Client: What surface of the target does this nanobody cover?

Consultant: It covers a patch of helix, strand and loop on the bacterial response regulator PleD, where hydrophobic side chains lie beside acidic ones. All the structures and outcomes we discuss are computed predictions, not measurements.

Client: The target sequence is: MSGRKILIIDDEEKFCRAIKKALELKTDFQVLTATEGLEGVRLAKTQKPDVVLLDVMMPGMFGTDVAEKLSDDPATSSIPIIFVTAIIKQEEVEAKNYIAGGHSFIAKPVIIDDVIKKINEVL

The starting nanobody is: QVQLVESGGGLVQAGGSLRLSCAASGSIFNFLLMGWYRQAPGKQRELVAAIIVSDYIYYADSVKGRFTLSRDNAKNTVYLQMNSLKPEDTAVYYCNVYKRRQYWGQGTQVTVSS

Predicted complex (target, then binder):
Amino acid sequence: MSGRKILIIDDEEKFCRAIKKALELKTDFQVLTATEGLEGVRLAKTQKPDVVLLDVMMPGMFGTDVAEKLSDDPATSSIPIIFVTAIIKQEEVEAKNYIAGGHSFIAKPVIIDDVIKKINEVL
Amino acid sequence: QVQLVESGGGLVQAGGSLRLSCAASGSIFNFLLMGWYRQAPGKQRELVAAIIVSDYIYYADSVKGRFTLSRDNAKNTVYLQMNSLKPEDTAVYYCNVYKRRQYWGQGTQVTVSS
């Protein structure tokens, strides 16, 4: 099995389950989920995903704090991070080819084909 | 590289106001997050207010309605207007920008006396 490994870090458990199910139905991706920032950092270190989808606004530990922890550790510093957020609209992402802070974005609510496209773009 | 310089801290009576400024000396164009964290003695650092993905402004529940974050792009500066200050707001306030990594200011002390 040679599917890419995707880690989703997002405090919304139902969102994680829905995206995992949708990705696994449409692709050969292996999807891991974490609903807390430090759990996500631990999984990134141990499971070595090919891409991290990272929620920006999470209780306790914001996505920017998680991203810094991943970047500071050589074991995870090369893993591409795609931020996921409800605070920009998908048409703004598409129209502007939006990249903030040197990272790609996916707007919520997500369209699974856009998620797949963005993942393939950073691989 | 981004360098951040905070100013505007000080000692103020409860109910008073302060305005913090954070001037950036590097490009802050296309940041993911820019705003203010604070850390009281013996406590975890917490995000107080931030501009996220350009136009969205986040406030911690403890400061909503009392603090206002704004920016002046011409001066490359963000401001935190802090009104109705409480002793609980006593902390070192740090300016922060996330652009590929976090950049931090040196911090400015805010002390609110009762």
């Amino acid at each position: 099995m040679s599917g890419r490994k995707i880690l989703i870090i997002d405090d919304e458990e139902k969102f994680c389950r829905a995206i995992k199910k949708a990705l696994e139905l449409k692709t050969d991706f292996q999807v891991l989920t974490a609903t807390e920032g430090l759990e996500g950092v631990r999984l990134a270190k141990t499971q070595k995903p090919d891409v991290v989808l990272l929620d920006v606004m999470m209780p306790g530990m914001f996505g920017t704090d998680v991203a810094e922890k991943l970047s500071d550790d050589p074991a995870t510093s090369s893993i591409p991070i795609i931020f996921v957020t409800a605070i920009i609209k998908q048409e703004e992402v598409e129209a502007k080819n939006y990249i903030a802070g040197g990272h790609s974005f996916i707007a919520k609510p997500v369209i699974i084909d856009d998620v797949i496209k963005k993942i393939n773009e950073v691989l | 590289q981004v360098q951040l310089v905070e100013s505007g801290g000080g000692l103020v009576q409860a109910g008073g106001s302060l305005r913090l400024s954070c001037a950036a000396s590097g490009s802050i164009f296309n940041f993911l997050l820019m705003g203010w964290y604070r850390q009281a003695p013996g406590k975890q650092r917490e995000l107080v207010a931030a501009i996220i993905v350009s136009d969205y402004i986040y406030y911690a529940d403890s400061v909503k309605g009392r603090f206002t974050l704004s920016r002046d792009n011409a001066k490359n500066t963000v401001y935190l207007q802090m009104n109705s200050l409480k002793p609980e707001d006593t902390a070192v306030y740090y300016c922060n920008v996330y652009k590929r990594r976090q950049y931090w200011g040196q911090g400015t002390q805010v002390t609110v006396s009762s």

Numbering is sequential along each chain, with no antibody scheme. Each trial mutates the best nanobody so far, the template. How would you describe the impact of I52F+Y58I on binding?

Consultant: Negative, the prediction suggests. In the template, binder Ile52 rests against target Met57, Phe62 and Ile87, and binder Tyr58 also meets Phe62. The variant cannot be placed reliably, so a poorer fit around that ring is only an inference.

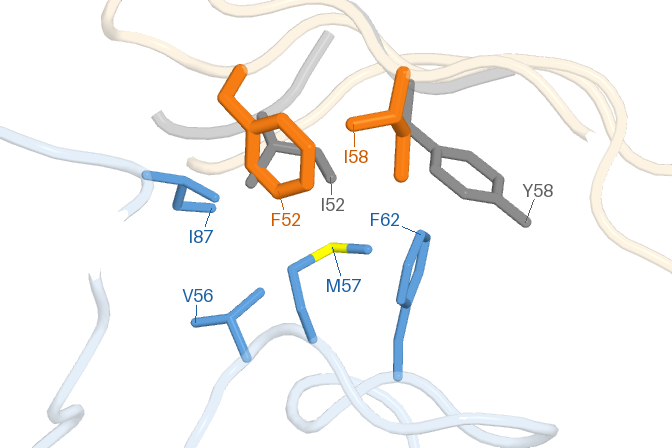
I52F+Y58I near target Met57, Phe62 and Ile87, with old side chains gray, new ones orange and target residues blue. The close-ups each come from a single predicted structure, whose polar contacts are dashed; a bond that most other predictions lack is treated as absent in the text.

Client: Does N30T+Q102W improve affinity?

Consultant: No, predicted affinity drops. Binder Asn30 has a backbone hydrogen bond with target Gly101, while binder Gln102 bonds to target Asp65 and Glu68. No dependable pose emerges for the variant, but bulky tryptophan may suit that acidic pair poorly.

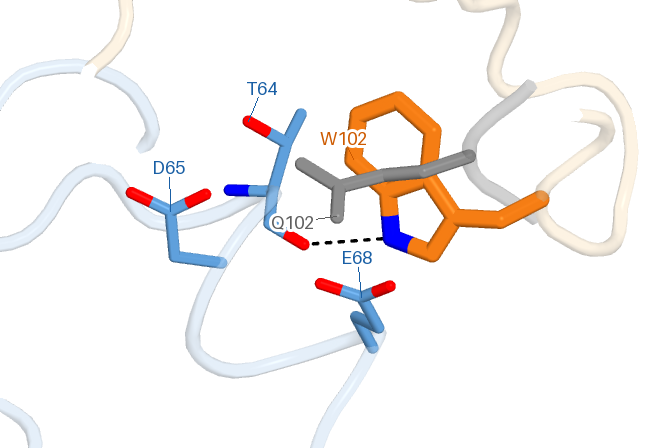
Q102W beside target Thr64, Asp65 and Glu68.

Client: Can you tell me whether L33D+Y56G improves or worsens binding?

Consultant: It is predicted to worsen it greatly. Binder Leu33 lies against target Thr64, and binder Tyr56 covers target Met57 and Ile87. The variant's placement is uncertain, but glycine has no side chain to offer, and aspartate would probably be costly to bury.

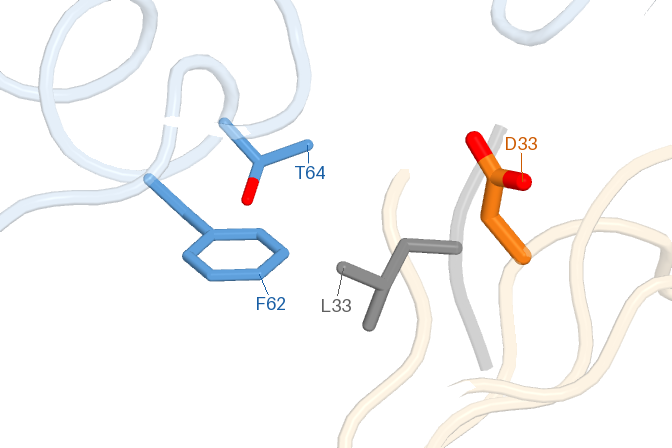
L33D, overlaid on the template's pose, near target Phe62 and Thr64.

Client: What impact does K99R+Q102R have?

Consultant: Positive, by prediction, so this becomes the template. Where glutamine offers hydrogen bonds, binder Arg102 forms salt bridges with target Asp65 and Glu68, and also bonds to the backbone of target Thr64. Binder Lys99 only grazes target Gly101, whereas Arg99 makes a backbone hydrogen bond with target His103.

Elsewhere, binder Trp104 gains a bond to target Glu68, while binder Tyr98 and Arg100 lose hydrogen bonds. Charge pairing plausibly helps, though neither mutation is tested alone.

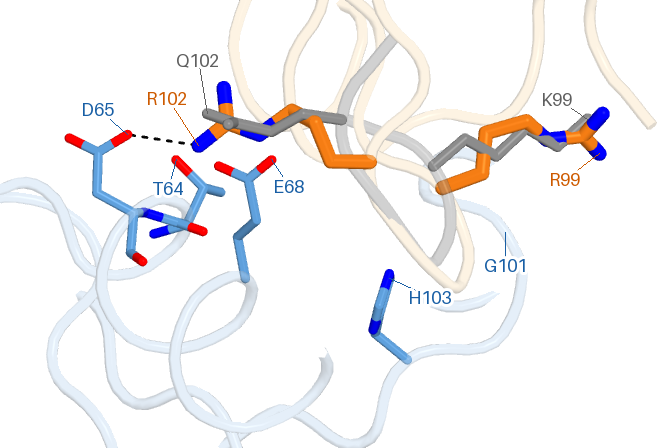
K99R+Q102R with target Thr64, Asp65, Glu68, Gly101 and His103.

Client: Could you tell me whether L33F+R102K improves affinity?

Consultant: No, modelled affinity falls. Binder Phe33 meets target Thr64 as leucine does. Binder Lys102 keeps the salt bridge to target Asp65 but not to Glu68, and binder Arg99 loses its backbone bond. Arginine's broader charged group may span the two acids better.

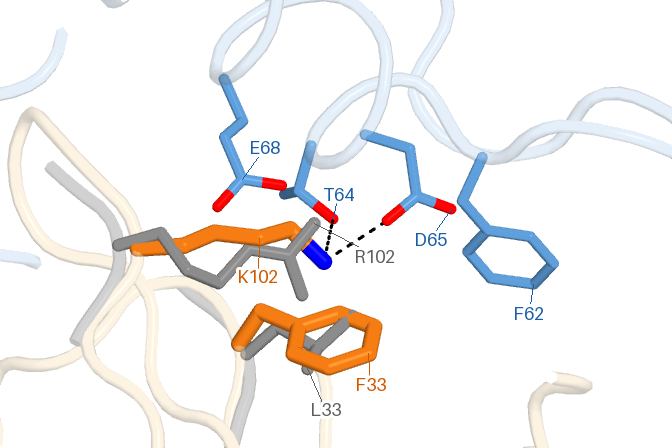
L33F+R102K near target Phe62, Thr64, Asp65 and Glu68.

Client: Does R99N+R102D improve or worsen binding?

Consultant: It worsens predicted binding sharply. The variant has no trustworthy pose, but replacing binder Arg102 with aspartate would put a negative charge by target Asp65 and Glu68, probably turning attraction into repulsion. The part played by R99N cannot be separated.

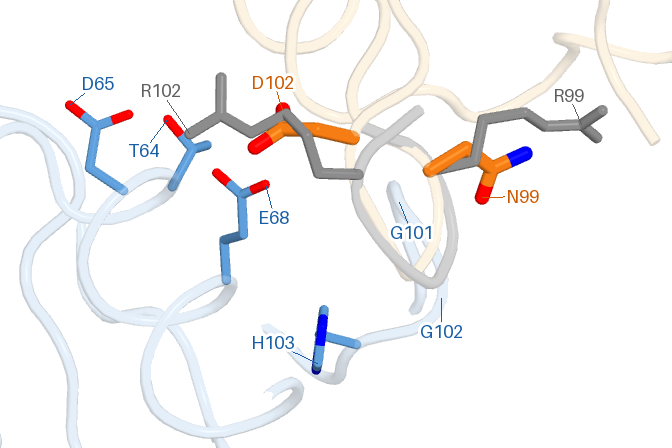
R99N+R102D with target Asp65, Glu68, Gly101 and His103.

Client: How would you describe the impact of S54R+R100E?

Consultant: Positive in the prediction, and both mutations enter the template. Binder Ser54 touches target Ile99, whereas the longer Arg54 reaches target Glu92 for a salt bridge. Binder Glu100 settles against target Gly101 and makes a backbone bond with His103, both of which Arg100 only skims. Binder Val53 also trades target Phe105 for target Tyr98. Either mutation could account for the gain.

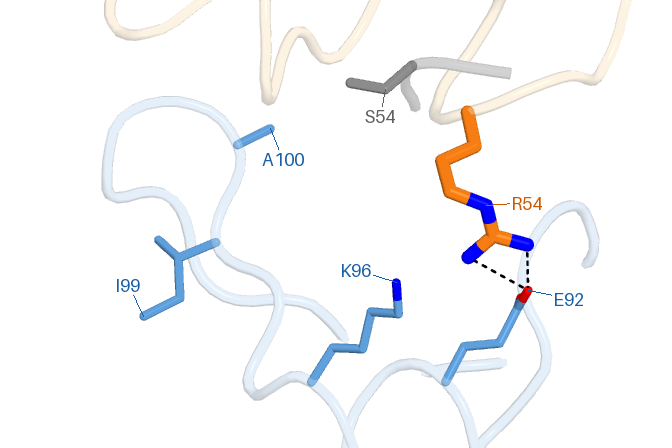
S54R near target Glu92, Lys96, Ile99 and Ala100.

Client: Does affinity improve with F31A+Y98F?

Consultant: No, it is expected to drop. Binder position 31 hardly reaches target Ala100 either way, and binder Phe98 keeps tyrosine's contacts with target Thr64, Ala67 and His103. Binder Ile52 loses target Met57, but the contacts at the mutated sites do not explain the result.

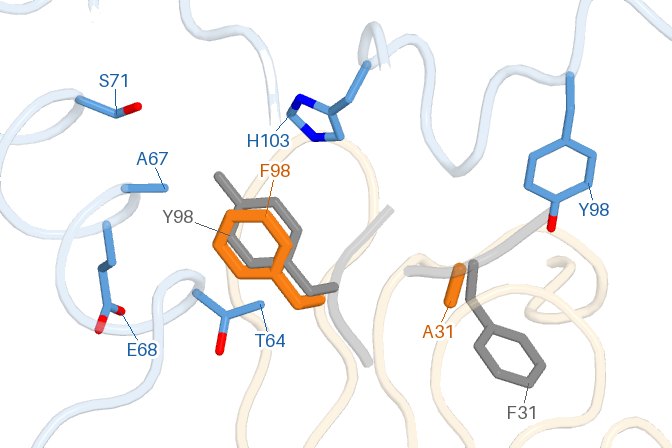
F31A+Y98F with target Thr64, Ala67, Tyr98 and His103.

Client: Is binding better or worse with R54M+Y56L?

Consultant: Worse, as modelled. Binder Leu56 still covers target Met57 and Ile87, but uncharged Met54 gives up the salt bridge to target Glu92 and finds no lasting partner. Binder Glu100 also loses its contacts, so the cost may be spread across the interface.

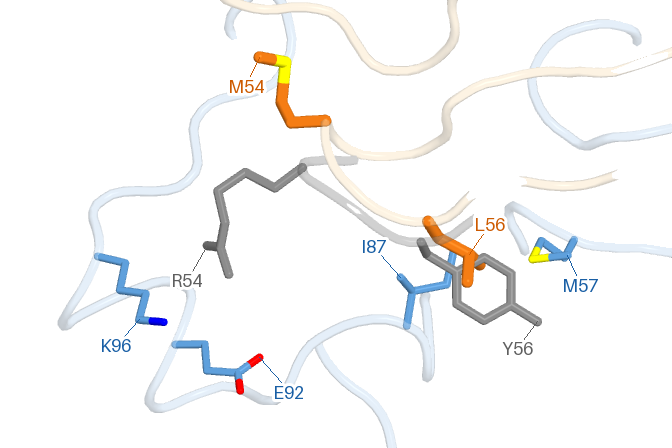
R54M+Y56L near target Met57, Ile87, Glu92 and Lys96.

Client: What is the impact of L32F+Y56E?

Consultant: Negative, according to the prediction. Binder Phe32 keeps leucine's contacts with target Val56, Thr64, Phe83 and Phe105, and adds His103. Binder Glu56 retains target Ile87 but loses Met57, and binder Glu100 and Arg102 shed contacts too. A carboxylate is plausibly a poor cover for those hydrophobic side chains.

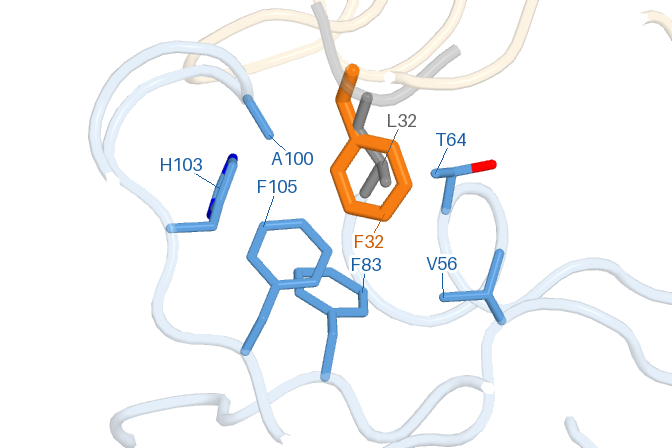
L32F among target Val56, Thr64, Phe83, His103 and Phe105.

Client: Does Y98M+R102H raise affinity?

Consultant: No, computed affinity drops steeply. Binder Met98 only brushes target Ala67 and His103, where tyrosine lies against both and Thr64. Binder His102 keeps the bond to the backbone of target Thr64 but loses both salt bridges, as one might expect of a shorter, mostly neutral side chain.

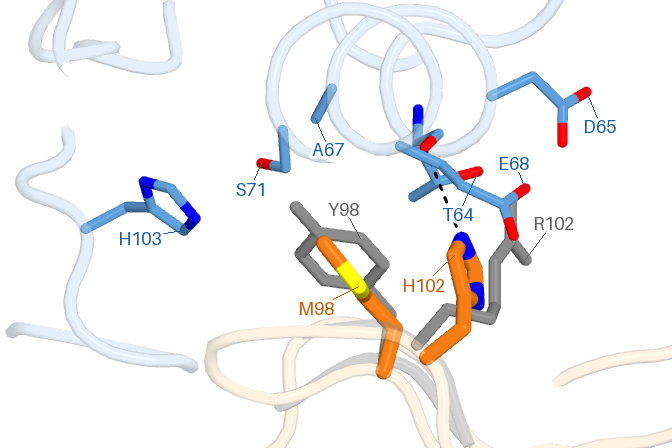
Y98M+R102H with target Thr64, Asp65, Ala67, Glu68 and His103.

Client: Can you tell me whether Y56W+Y58H improves or worsens binding?

Consultant: It is predicted to worsen it. Binder Trp56 still meets target Met57 and Ile87, and binder His58 still meets target Phe62. These are the tyrosines' partners too, so the contacts leave the decline unexplained.

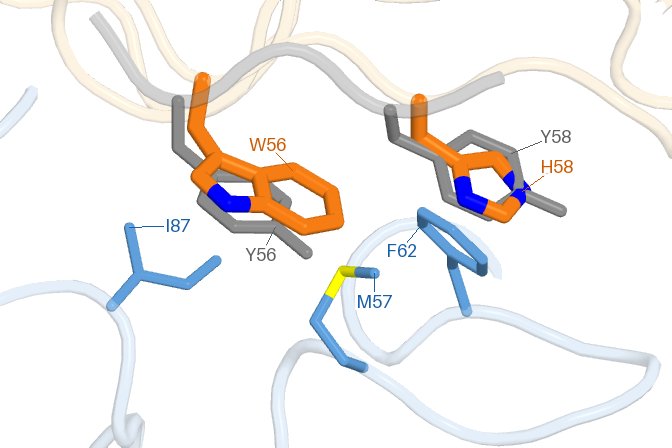
Y56W+Y58H beside target Met57, Phe62 and Ile87.

Client: How would you describe the impact of I52L+V53E?

Consultant: Strongly negative, by prediction. Binder Val53 sits against target Ile87, Ile88 and Tyr98; Glu53 leaves them for a salt bridge with target Lys96. Binder Leu52 also loses isoleucine's contact with target Met57. The new charge pair apparently cannot repay the lost hydrophobic packing.

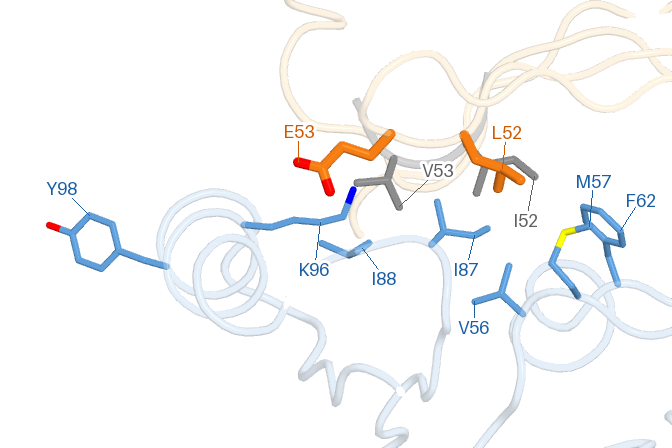
I52L+V53E near target Met57, Ile87, Ile88, Lys96 and Tyr98.

Client: Does V53I+R99L improve affinity?

Consultant: Yes, predicted affinity improves, and this becomes the template. Binder Ile53 keeps valine's partners and adds target Phe105, suggesting that the extra carbon fills hydrophobic space. Binder Leu99 makes a backbone bond with target His103, which Arg99 by now only grazes, while binder Glu100 loses its contacts. The two mutations' contributions cannot be told apart.

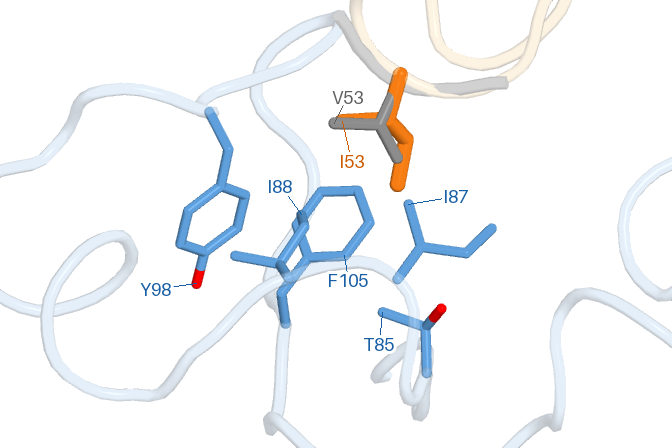
V53I among target Ile87, Ile88, Tyr98 and Phe105.

Client: Does N30S+Y58N help or hurt binding?

Consultant: It hurts modelled binding badly. Binder Ser30 lacks asparagine's backbone bond with target Gly101 and only skims that loop. Binder Asn58 keeps target Phe62 and adds Met57, but has no aromatic ring. Losing either the bond or the ring could matter.

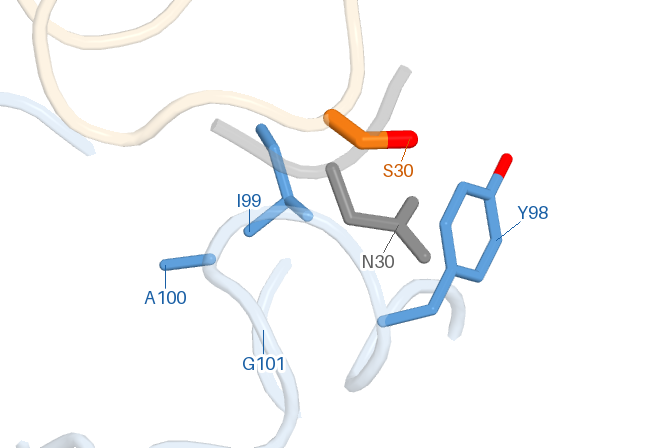
N30S beside target Tyr98, Ile99, Ala100 and Gly101.

Client: What impact does F29S+I53Y have?

Consultant: Negligible, the prediction suggests, so the template stays. Binder position 29 makes no persistent contact with either side chain. Binder Tyr53 keeps target Ile87 and Ile88 but exchanges target Tyr98 and Phe105 for Glu92, perhaps a roughly even trade.

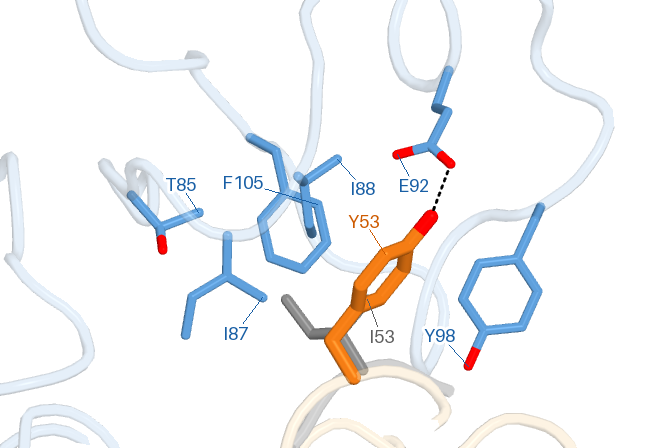
I53Y near target Ile87, Ile88, Glu92, Tyr98 and Phe105.

Client: Which design comes out best overall?

Consultant: The one carrying V53I+S54R+K99L+R100E+Q102R. It is predicted to bind far better than the starting nanobody, and its interface is modelled with confidence.

Its sequence is: QVQLVESGGGLVQAGGSLRLSCAASGSIFNFLLMGWYRQAPGKQRELVAAIIIRDYIYYADSVKGRFTLSRDNAKNTVYLQMNSLKPEDTAVYYCNVYLERRYWGQGTQVTVSS

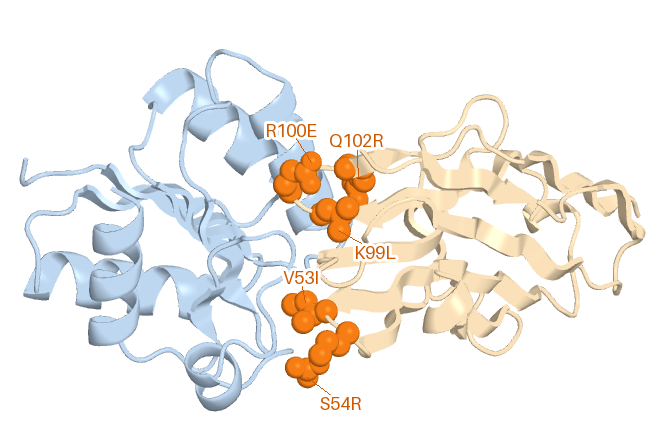
The final complex, with the target pale blue, the binder pale orange and side chains that differ from the start as orange spheres.

Client: So what does this target want from a binder?

Consultant: The predictions favor hydrophobic packing flanked by arginines that meet the target's acids, although paired mutations make each preference an inference. Binder Arg102 pairs with target Asp65 and Glu68, and binder Arg54 with target Glu92.

For packing, they favor binder Ile52, Tyr56 and Tyr58 over target Met57, Phe62 and Ile87. Binder position 53 suits isoleucine against target Ile87, Ile88, Tyr98 and Phe105, with tyrosine apparently tolerated. Binder Leu32, Leu33 and Tyr98 gather around target Thr64, while binder Asn30 and Leu99 make backbone bonds with target Gly101 and His103.

They disfavor designs with acidic residues at binder positions 33, 53, 56 or 102, or with the tyrosines at 56, 58 or 98 replaced. Even conservative swaps, such as lysine for binder Arg102, appear in designs expected to bind less well.